# Shaping a minibinder against HPr

A phenylalanine on a short helix is the landmark of this site on the phosphocarrier protein HPr, from an unclassified Anaerotruncus. Around it lie a leucine, a methionine and several positively charged side chains.

Target sequence: MKEFHYTIRDELGLHARPASLLVKKAGELSSRIVVVKKGRKVDARRLFGVMSLGIRCGDAIKFKLEGPKEEEEAELLKRFCENTF

Starting binder, 94 residues: NKEIDELFEKFKEAAELMMKEIAELDDSDDDSDTDIDFLKWILDQLDDLDDMLDKLSKKSDKKKKKKRKEIQKIIDKAKKFVQKVIEKKKKKKN

Predicted starting complex, target first:
Amino acid sequence: MKEFHYTIRDELGLHARPASLLVKKAGELSSRIVVVKKGRKVDARRLFGVMSLGIRCGDAIKFKLEGPKEEEEAELLKRFCENTF
Amino acid sequence: NKEIDELFEKFKEAAELMMKEIAELDDSDDDSDTDIDFLKWILDQLDDLDDMLDKLSKKSDKKKKKKRKEIQKIIDKAKKFVQKVIEKKKKKKN
């Protein structure tokens, strides 16, 4: 299992557009991906699960990746977050 | 029950926000197969939202049945709106 923290930079938070991009990116990866905020965990492939976390600008969230490519895909996802929200 | 009420509200807000952002997309003159595929994907996600709400409703007080019905109307409206946008974009391509 690989995990990393990310702090949201997007002024509107993880709203519908960046949330959709994240969920689609997670679907392209082979790892099982979970988004964690304040103890609540949701599958990163479920758009309305992710949106229900109410992630705002400046919120710190955690990604957990589990799978044979977890290290590579954690790095890819981290860069994706940095470039998108 | 307070946590469950908060989750219902979060799902409702998410659906409403999605409709708003799709309406902004519909106002765009951008026409592409990617937009139609994205909107079809959104319909699948709205079906998944129905499943999440059904599971949440089973964990809730029976008094929350009215709130579940209220949110269902919002989801049904969102699905109809997304389908209308898809059909509008298909007609522009023809």

All structures and outcomes here are computed, with each effect drawn from comparing predicted interfaces rather than from measurement.

The binder meets the target with two helices. Helix 1 runs past target H15, A16, M51 and S52, helix 2 runs past target S20, K24, R46 and L47, and both touch the landmark, target F48. Mutations always refer to the binder. Each variant is compared with the baseline, the best design so far.

## 1. Q45M

Q: Is Q45M likely to compromise the binder's hold on the target?

A: Yes, severely, in the prediction. Binder Q45, on helix 2, lies against target L47 and F48 and hydrogen-bonds to the backbone of that leucine. With methionine, the model cannot place the binder reliably. Methionine has similar reach but no amide, which suggests that the hydrogen bond matters.

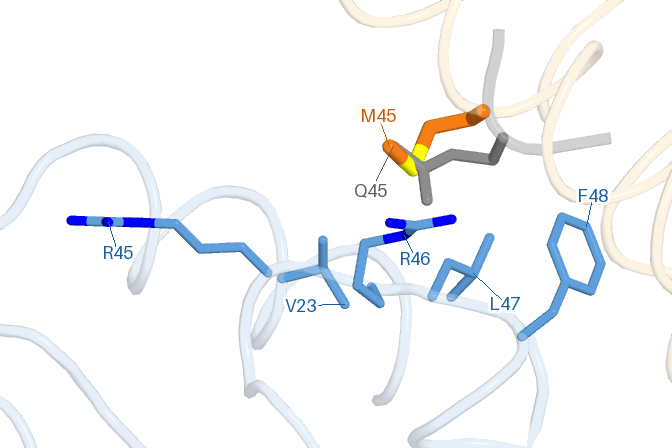
Q45M near target R46, L47 and F48, with the old side chain gray, the new one orange and target residues blue. Only one of the repeated predictions is pictured each time, with dashes for its possible hydrogen bonds; the description keeps to bonds found in a majority of the models.

## 2. F11E and A15L

Q: Where does the variant with F11E and A15L stand relative to the baseline?

A: Behind it in predicted binding. On helix 1, binder F11 rests on target F48 and S52. Glutamate keeps the first contact, loses the second and forms a salt bridge with target R46. Binder L15 presses on target F48, which the alanine only grazes, while binder A14 loses touch with that ring. The new contacts apparently do not repay the losses, though neither mutation can be blamed alone.

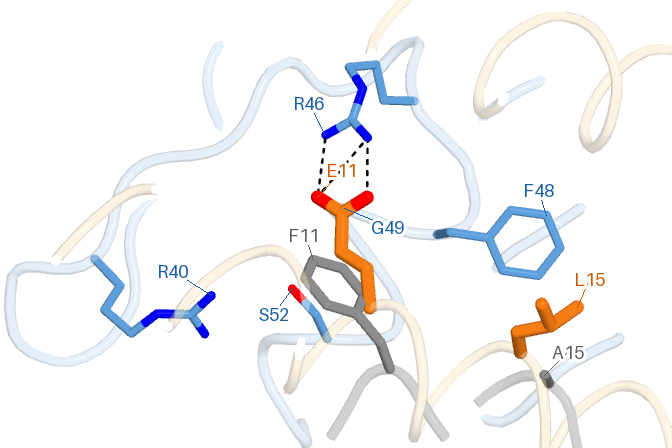
F11E and A15L beside target R46, F48 and S52.

## 3. F11D and F38M

Q: Would the variant with F11D and F38M outcompete the baseline for the target?

A: No, it is predicted to lose heavily. The binder adopts a different pose. Its D11 pairs with target R17, leaving target F48 and S52, and its M38, on helix 2, only brushes target F48, whereas the phenylalanine lies on target S20 and K24. Removing both rings may leave too little to hold the original orientation.

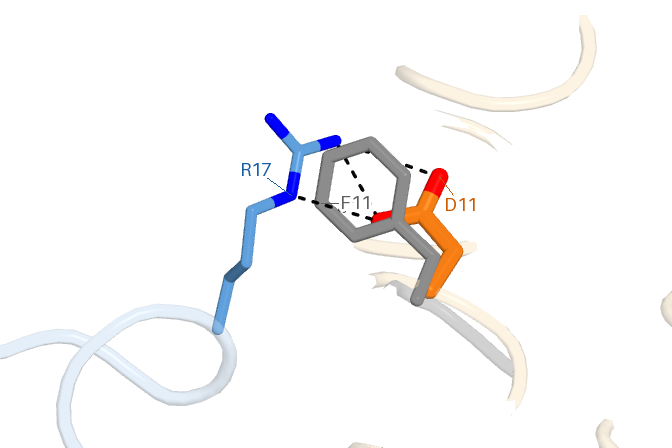
F11D and target R17, with the old binder laid onto the new pose.

## 4. K10R

Q: In which direction does K10R push predicted binding?

A: Nowhere; it stays about the same. Arginine keeps the lysine's contact with target S52 and adds hydrogen bonds to the backbone of target S52 and L53. It also brings its positive charge close to target K37 and R40, and binder L17 loses its packing on target H15 and M51. Gains and costs may cancel, and the baseline keeps K10.

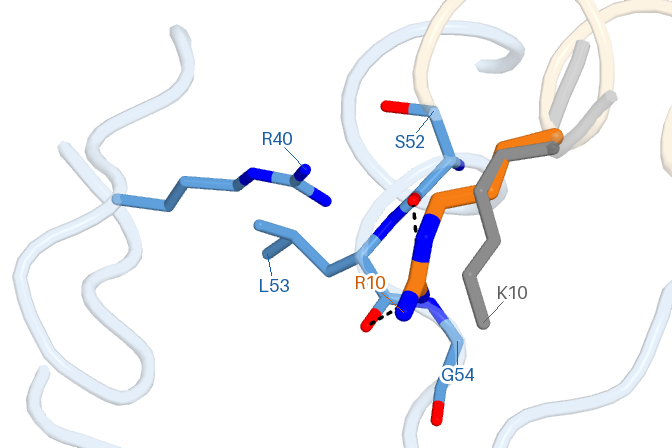
K10R among target R40, S52, L53 and G54.

## 5. L49V

Q: Does L49V improve predicted binding over the baseline?

A: No, it declines sharply. Binder L49, on helix 2, sits against target F48, and with valine no dependable pose emerges. Valine is shorter, branches closer to the backbone and is less suited to helices, so hydrophobic character alone seems insufficient here.

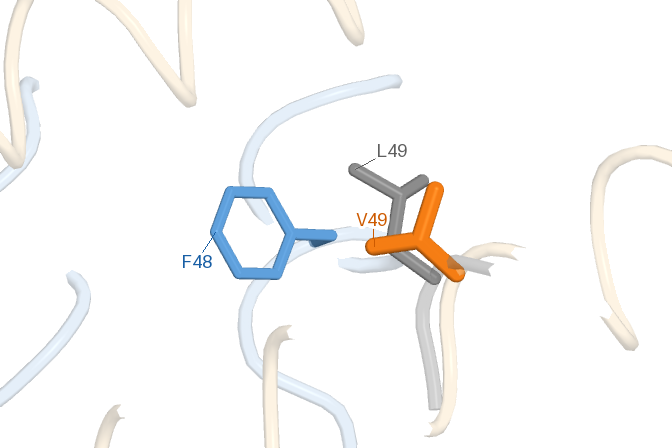
L49V next to target F48.

## 6. A14I and Q45L

Q: Are A14I and Q45L together likely to compromise the binder's hold?

A: Yes, the predicted hold is far weaker, and the binder's placement becomes uncertain. Binder A14 fits against target F48 and M51, where isoleucine may be too bulky. Leucine at binder position 45, like methionine, cannot hydrogen-bond to the backbone of target L47 through its side chain. Either mutation could be responsible.

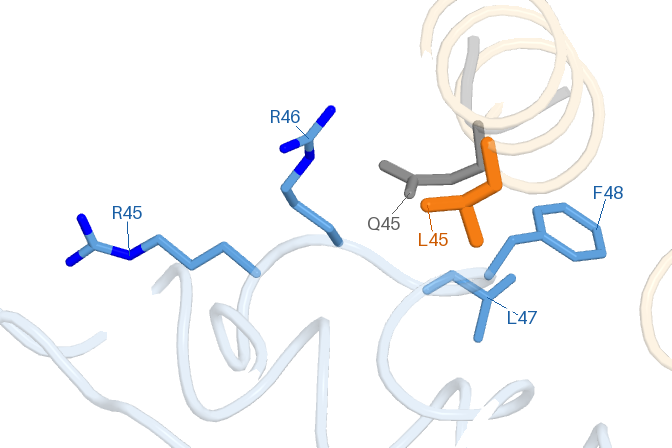
Q45L near target R46, L47 and F48, with the variant laid onto the earlier design's pose.

## 7. A14G and L17Q

Q: Where do A14G and L17Q leave the binder relative to the baseline?

A: Ahead in predicted binding. Binder Q17 gives up the leucine's contact with target H15, stays on target M51 and hydrogen-bonds to the backbone of target A16. Binder G14 only skims target F48 and M51, which the alanine packs against. Meanwhile, binder E21 loses its hydrogen bonds to target H15 and A16.

The new amide bond may help, or glycine may give helix 1 room to settle; the two effects are not separated. Both mutations enter the baseline.

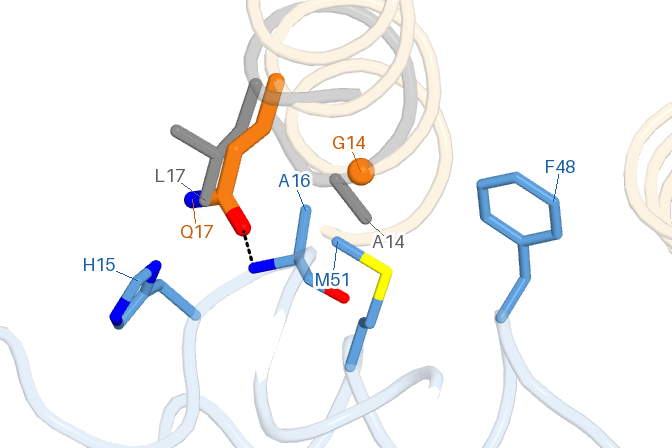
A14G and L17Q beside target H15, A16, F48 and M51.

## 8. F38Y and W41F

Q: Would the variant with F38Y and W41F outcompete the baseline?

A: Probably not; the prediction has them evenly matched. Binder Y38 hydrogen-bonds to target S20 but loses contact with target K24. The smaller ring at binder position 41 still covers target S20, V23 and K24, though it no longer reaches target L47. This patch seems to accept different aromatic rings. Neither mutation is kept.

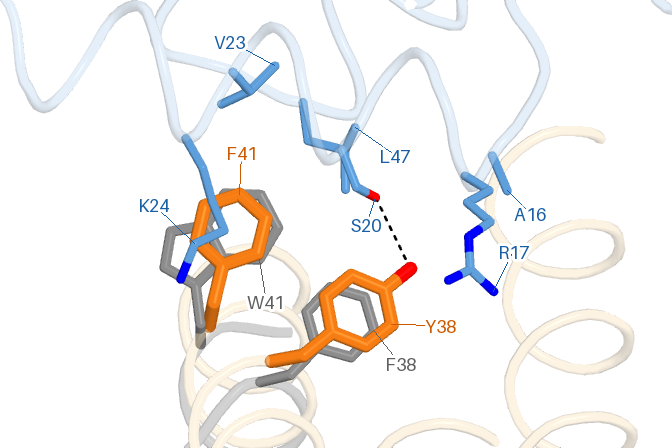
F38Y and W41F near target S20, V23, K24 and L47.

## 9. F38E and L49F

Q: Which way do F38E and L49F push predicted binding?

A: Downward. Binder E38 trades the ring's packing on target S20 and K24 for a salt bridge with that lysine, while binder F49 still touches target F48. The pose shifts, and binder Q17 loses its contacts with target A16 and M51. An exposed salt bridge may be a poor substitute for a ring, or the larger residue at position 49 may displace the binder.

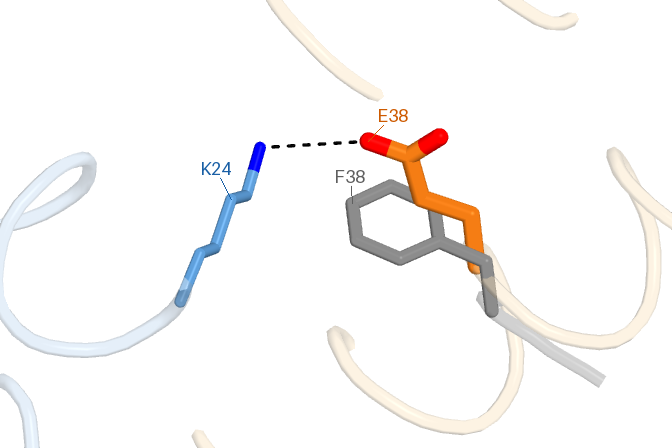
F38E and target K24, with the old binder laid onto the new pose.

## 10. I42M and L49F

Q: Compared with the baseline, do I42M and L49F improve predicted binding?

A: No, it falls a long way. Binder I42 lightly touches target S20 and L47, and methionine makes no lasting contact. Binder F49 again meets target F48, and helix 1 even gains contacts, so the contacts do not explain the drop. L49F is common to this variant and the previous one, which casts suspicion on it without isolating it.

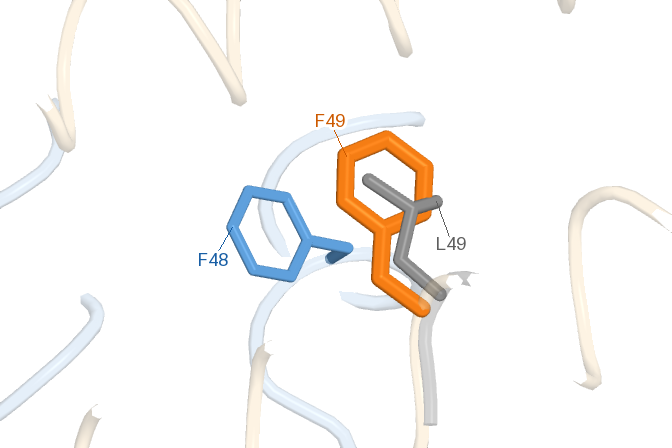
L49F next to target F48.

## 11. L49W

Q: Is L49W likely to compromise the binder's hold?

A: Yes, the modelled hold is much weaker. With tryptophan replacing the leucine that lies against target F48, the binder finds no reliable position. Since the smaller valine also fares badly, the space beside this target ring appears to need a particular shape.

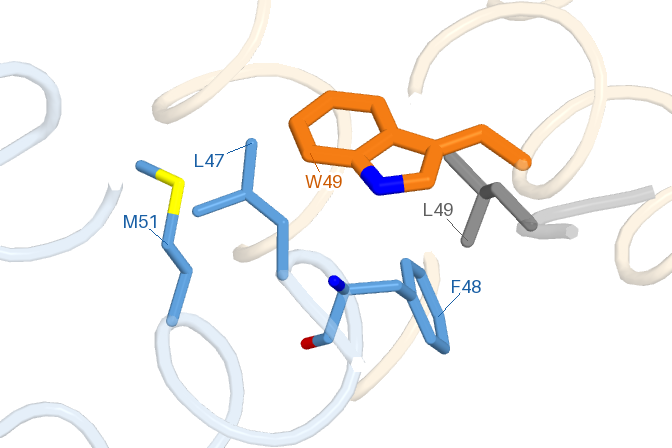
L49W near target L47, F48 and M51.

## 12. E21F

Q: Where does E21F stand relative to the baseline?

A: Ahead of it in predicted binding. In the baseline, binder E21 on helix 1 has already lost its starting hydrogen bonds and simply leans on target R17. Phenylalanine keeps that contact and also covers target A16. A ring can lie along an arginine side chain and bury an alanine's methyl group, which plausibly serves better than an unpaired carboxylate. E21F joins the baseline.

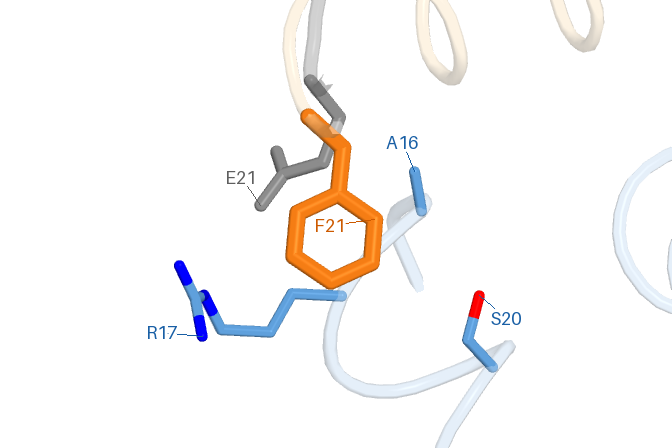
E21F beside target A16, R17 and S20.

## 13. L7T and F38Y

Q: Would the variant with L7T and F38Y outcompete the baseline?

A: Probably not; they are predicted to be about equal. Binder L7 only grazes target R40 and S52, so little is lost when threonine makes no regular contact. Binder Y38 lies on target S20 and K24 as phenylalanine does, suggesting that its hydroxyl adds little. The baseline is unchanged.

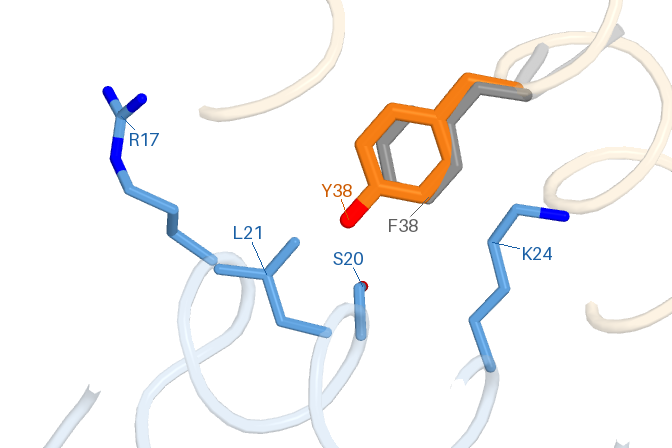
F38Y near target R17, S20, L21 and K24.

## 14. N1S and Q17F

Q: In which direction do N1S and Q17F push predicted binding?

A: Steeply downward. Binder position 1 stays clear of the target with either residue, making Q17F the likelier cause. The ring leaves target M51, gives up the hydrogen bond to the backbone of target A16 and settles on target A16, R17 and S20. Binder F21 loses target A16, and binder M18 loses target F48. The two rings may be competing for one patch.

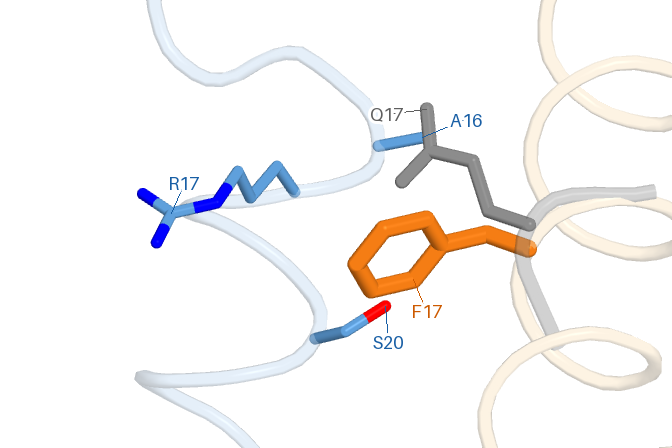
Q17F near target A16, R17 and S20, with the old binder laid onto the new pose.

## 15. Q45Y and L46I

Q: Does the variant with Q45Y and L46I show improved predicted binding?

A: No, it is far poorer, with no trustworthy pose. Tyrosine replaces the binder amide that bonds to the backbone of target L47, and isoleucine reshapes a neighbor that rests on target F48. The result fits a need for glutamine at position 45, although L46I may contribute.

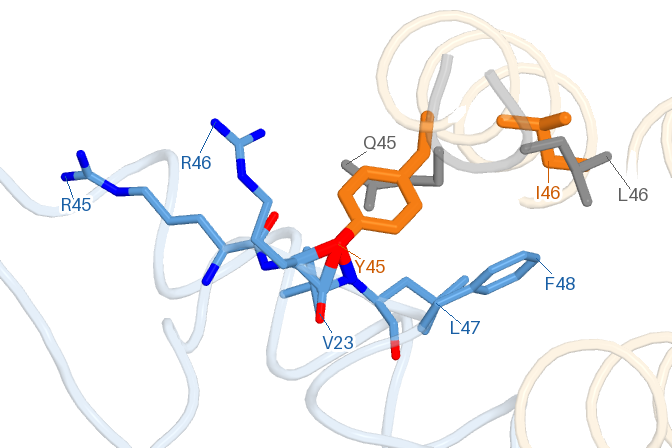
Q45Y and L46I beside target R46, L47 and F48.

## 16. L7Y

Q: Is L7Y likely to compromise the binder's hold?

A: Unlikely; the predicted hold stays much the same. Like leucine, tyrosine makes only glancing contact with target R40 and S52. This position seems too peripheral for extra bulk to matter, and the baseline keeps L7.

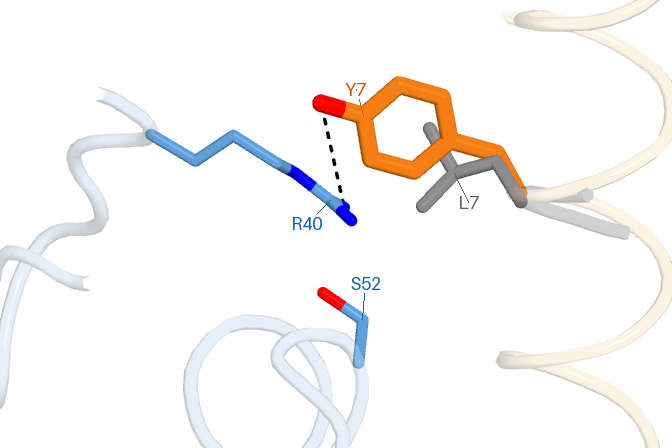
L7Y near target R40 and S52.

## 17. E24Y and L49Y

Q: Where does the variant with E24Y and L49Y stand against the baseline?

A: Far behind in predicted binding. Binder Y24 just reaches target R17, where glutamate has no stable contact. Binder Y49 touches target F48, as leucine does. The contacts offer no clear explanation, but the result agrees with the other variants carrying a ring at position 49.

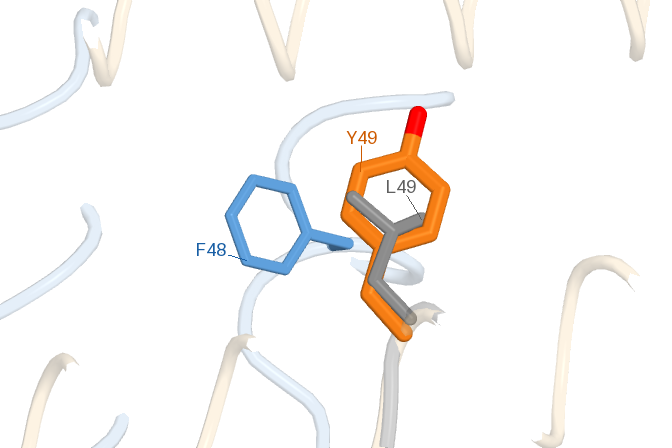
L49Y next to target F48.

## 18. F11Y

Q: Would F11Y outcompete the baseline for the target?

A: Probably not; the model finds them level. In this baseline, binder F11 rests on target S52, and tyrosine does the same. The ring is preserved and the hydroxyl finds no target partner, which may explain the tie. F11 stays.

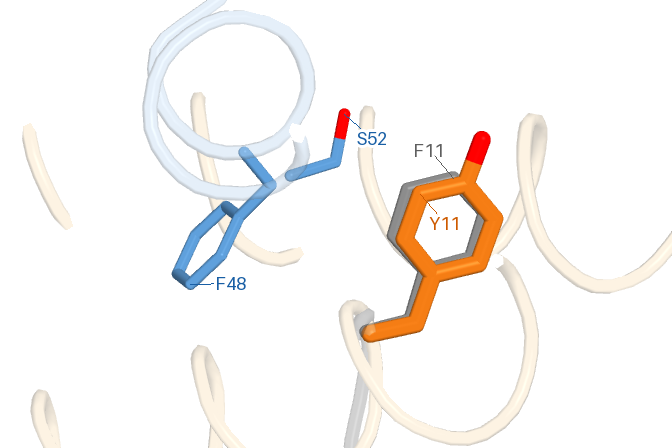
F11Y beside target F48 and S52.

## 19. F11V and L46E

Q: Which way do F11V and L46E push predicted binding?

A: Far downward, and the model no longer settles on a pose. Valine removes the binder ring that lies on target S52, while glutamate puts a charge where binder L46 meets target F48. Burying a carboxylate against a nonpolar ring is usually costly, but either mutation could account for the loss.

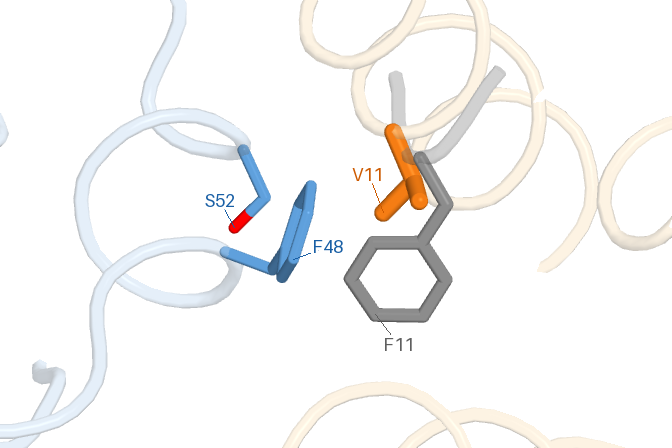
F11V near target F48 and S52.

## The resulting design

The best design carries A14G, L17Q and E21F, all on helix 1. It is predicted to bind better than the starting design, and its interface is modelled with confidence.

Final sequence: NKEIDELFEKFKEGAEQMMKFIAELDDSDDDSDTDIDFLKWILDQLDDLDDMLDKLSKKSDKKKKKKRKEIQKIIDKAKKFVQKVIEKKKKKKN

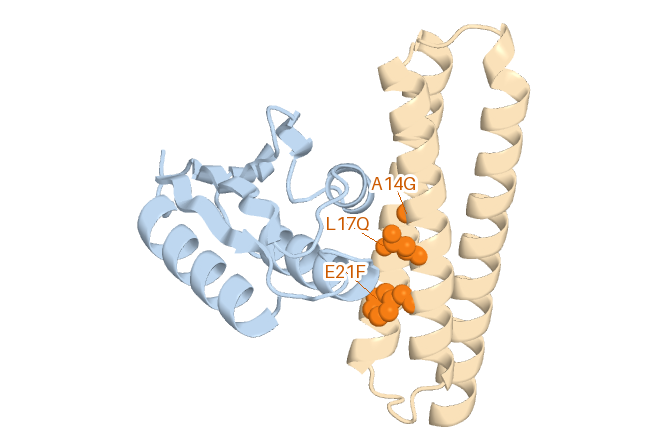
The whole final complex, with the target pale blue, the binder pale orange and the side chains that differ from the start as orange spheres.

## What this target wants from a binder

The predictions favor a close, nonpolar fit around target F48, supplied by binder M18, L46, L49 and M52, beside a glutamine at binder position 45 that hydrogen-bonds to the backbone of target L47. Q45 and L49 have the strongest support, since single mutations at each cause large predicted losses.

Around this center, the predictions favor aromatic rings: binder position 21 over target A16 and R17, position 11 on target S52, and positions 38 and 41 across target S20, V23 and K24. Tyrosine is tolerated at 11 and 38, as is phenylalanine at 41 alongside Y38. Binder G14 and Q17 are favored as a pair, with the glutamine bonding to the backbone of target A16. Binder D48 keeps a salt bridge with target R46, though its value is untested, and positions 7 and 10 show some latitude.

The predictions argue against replacing binder Q45 or changing the size of L49. With less certainty, because these come from paired mutations, they also discourage a ring at binder position 17, a charge at 46, and trading the rings at 11 or 38 for acidic side chains, even when a salt bridge results.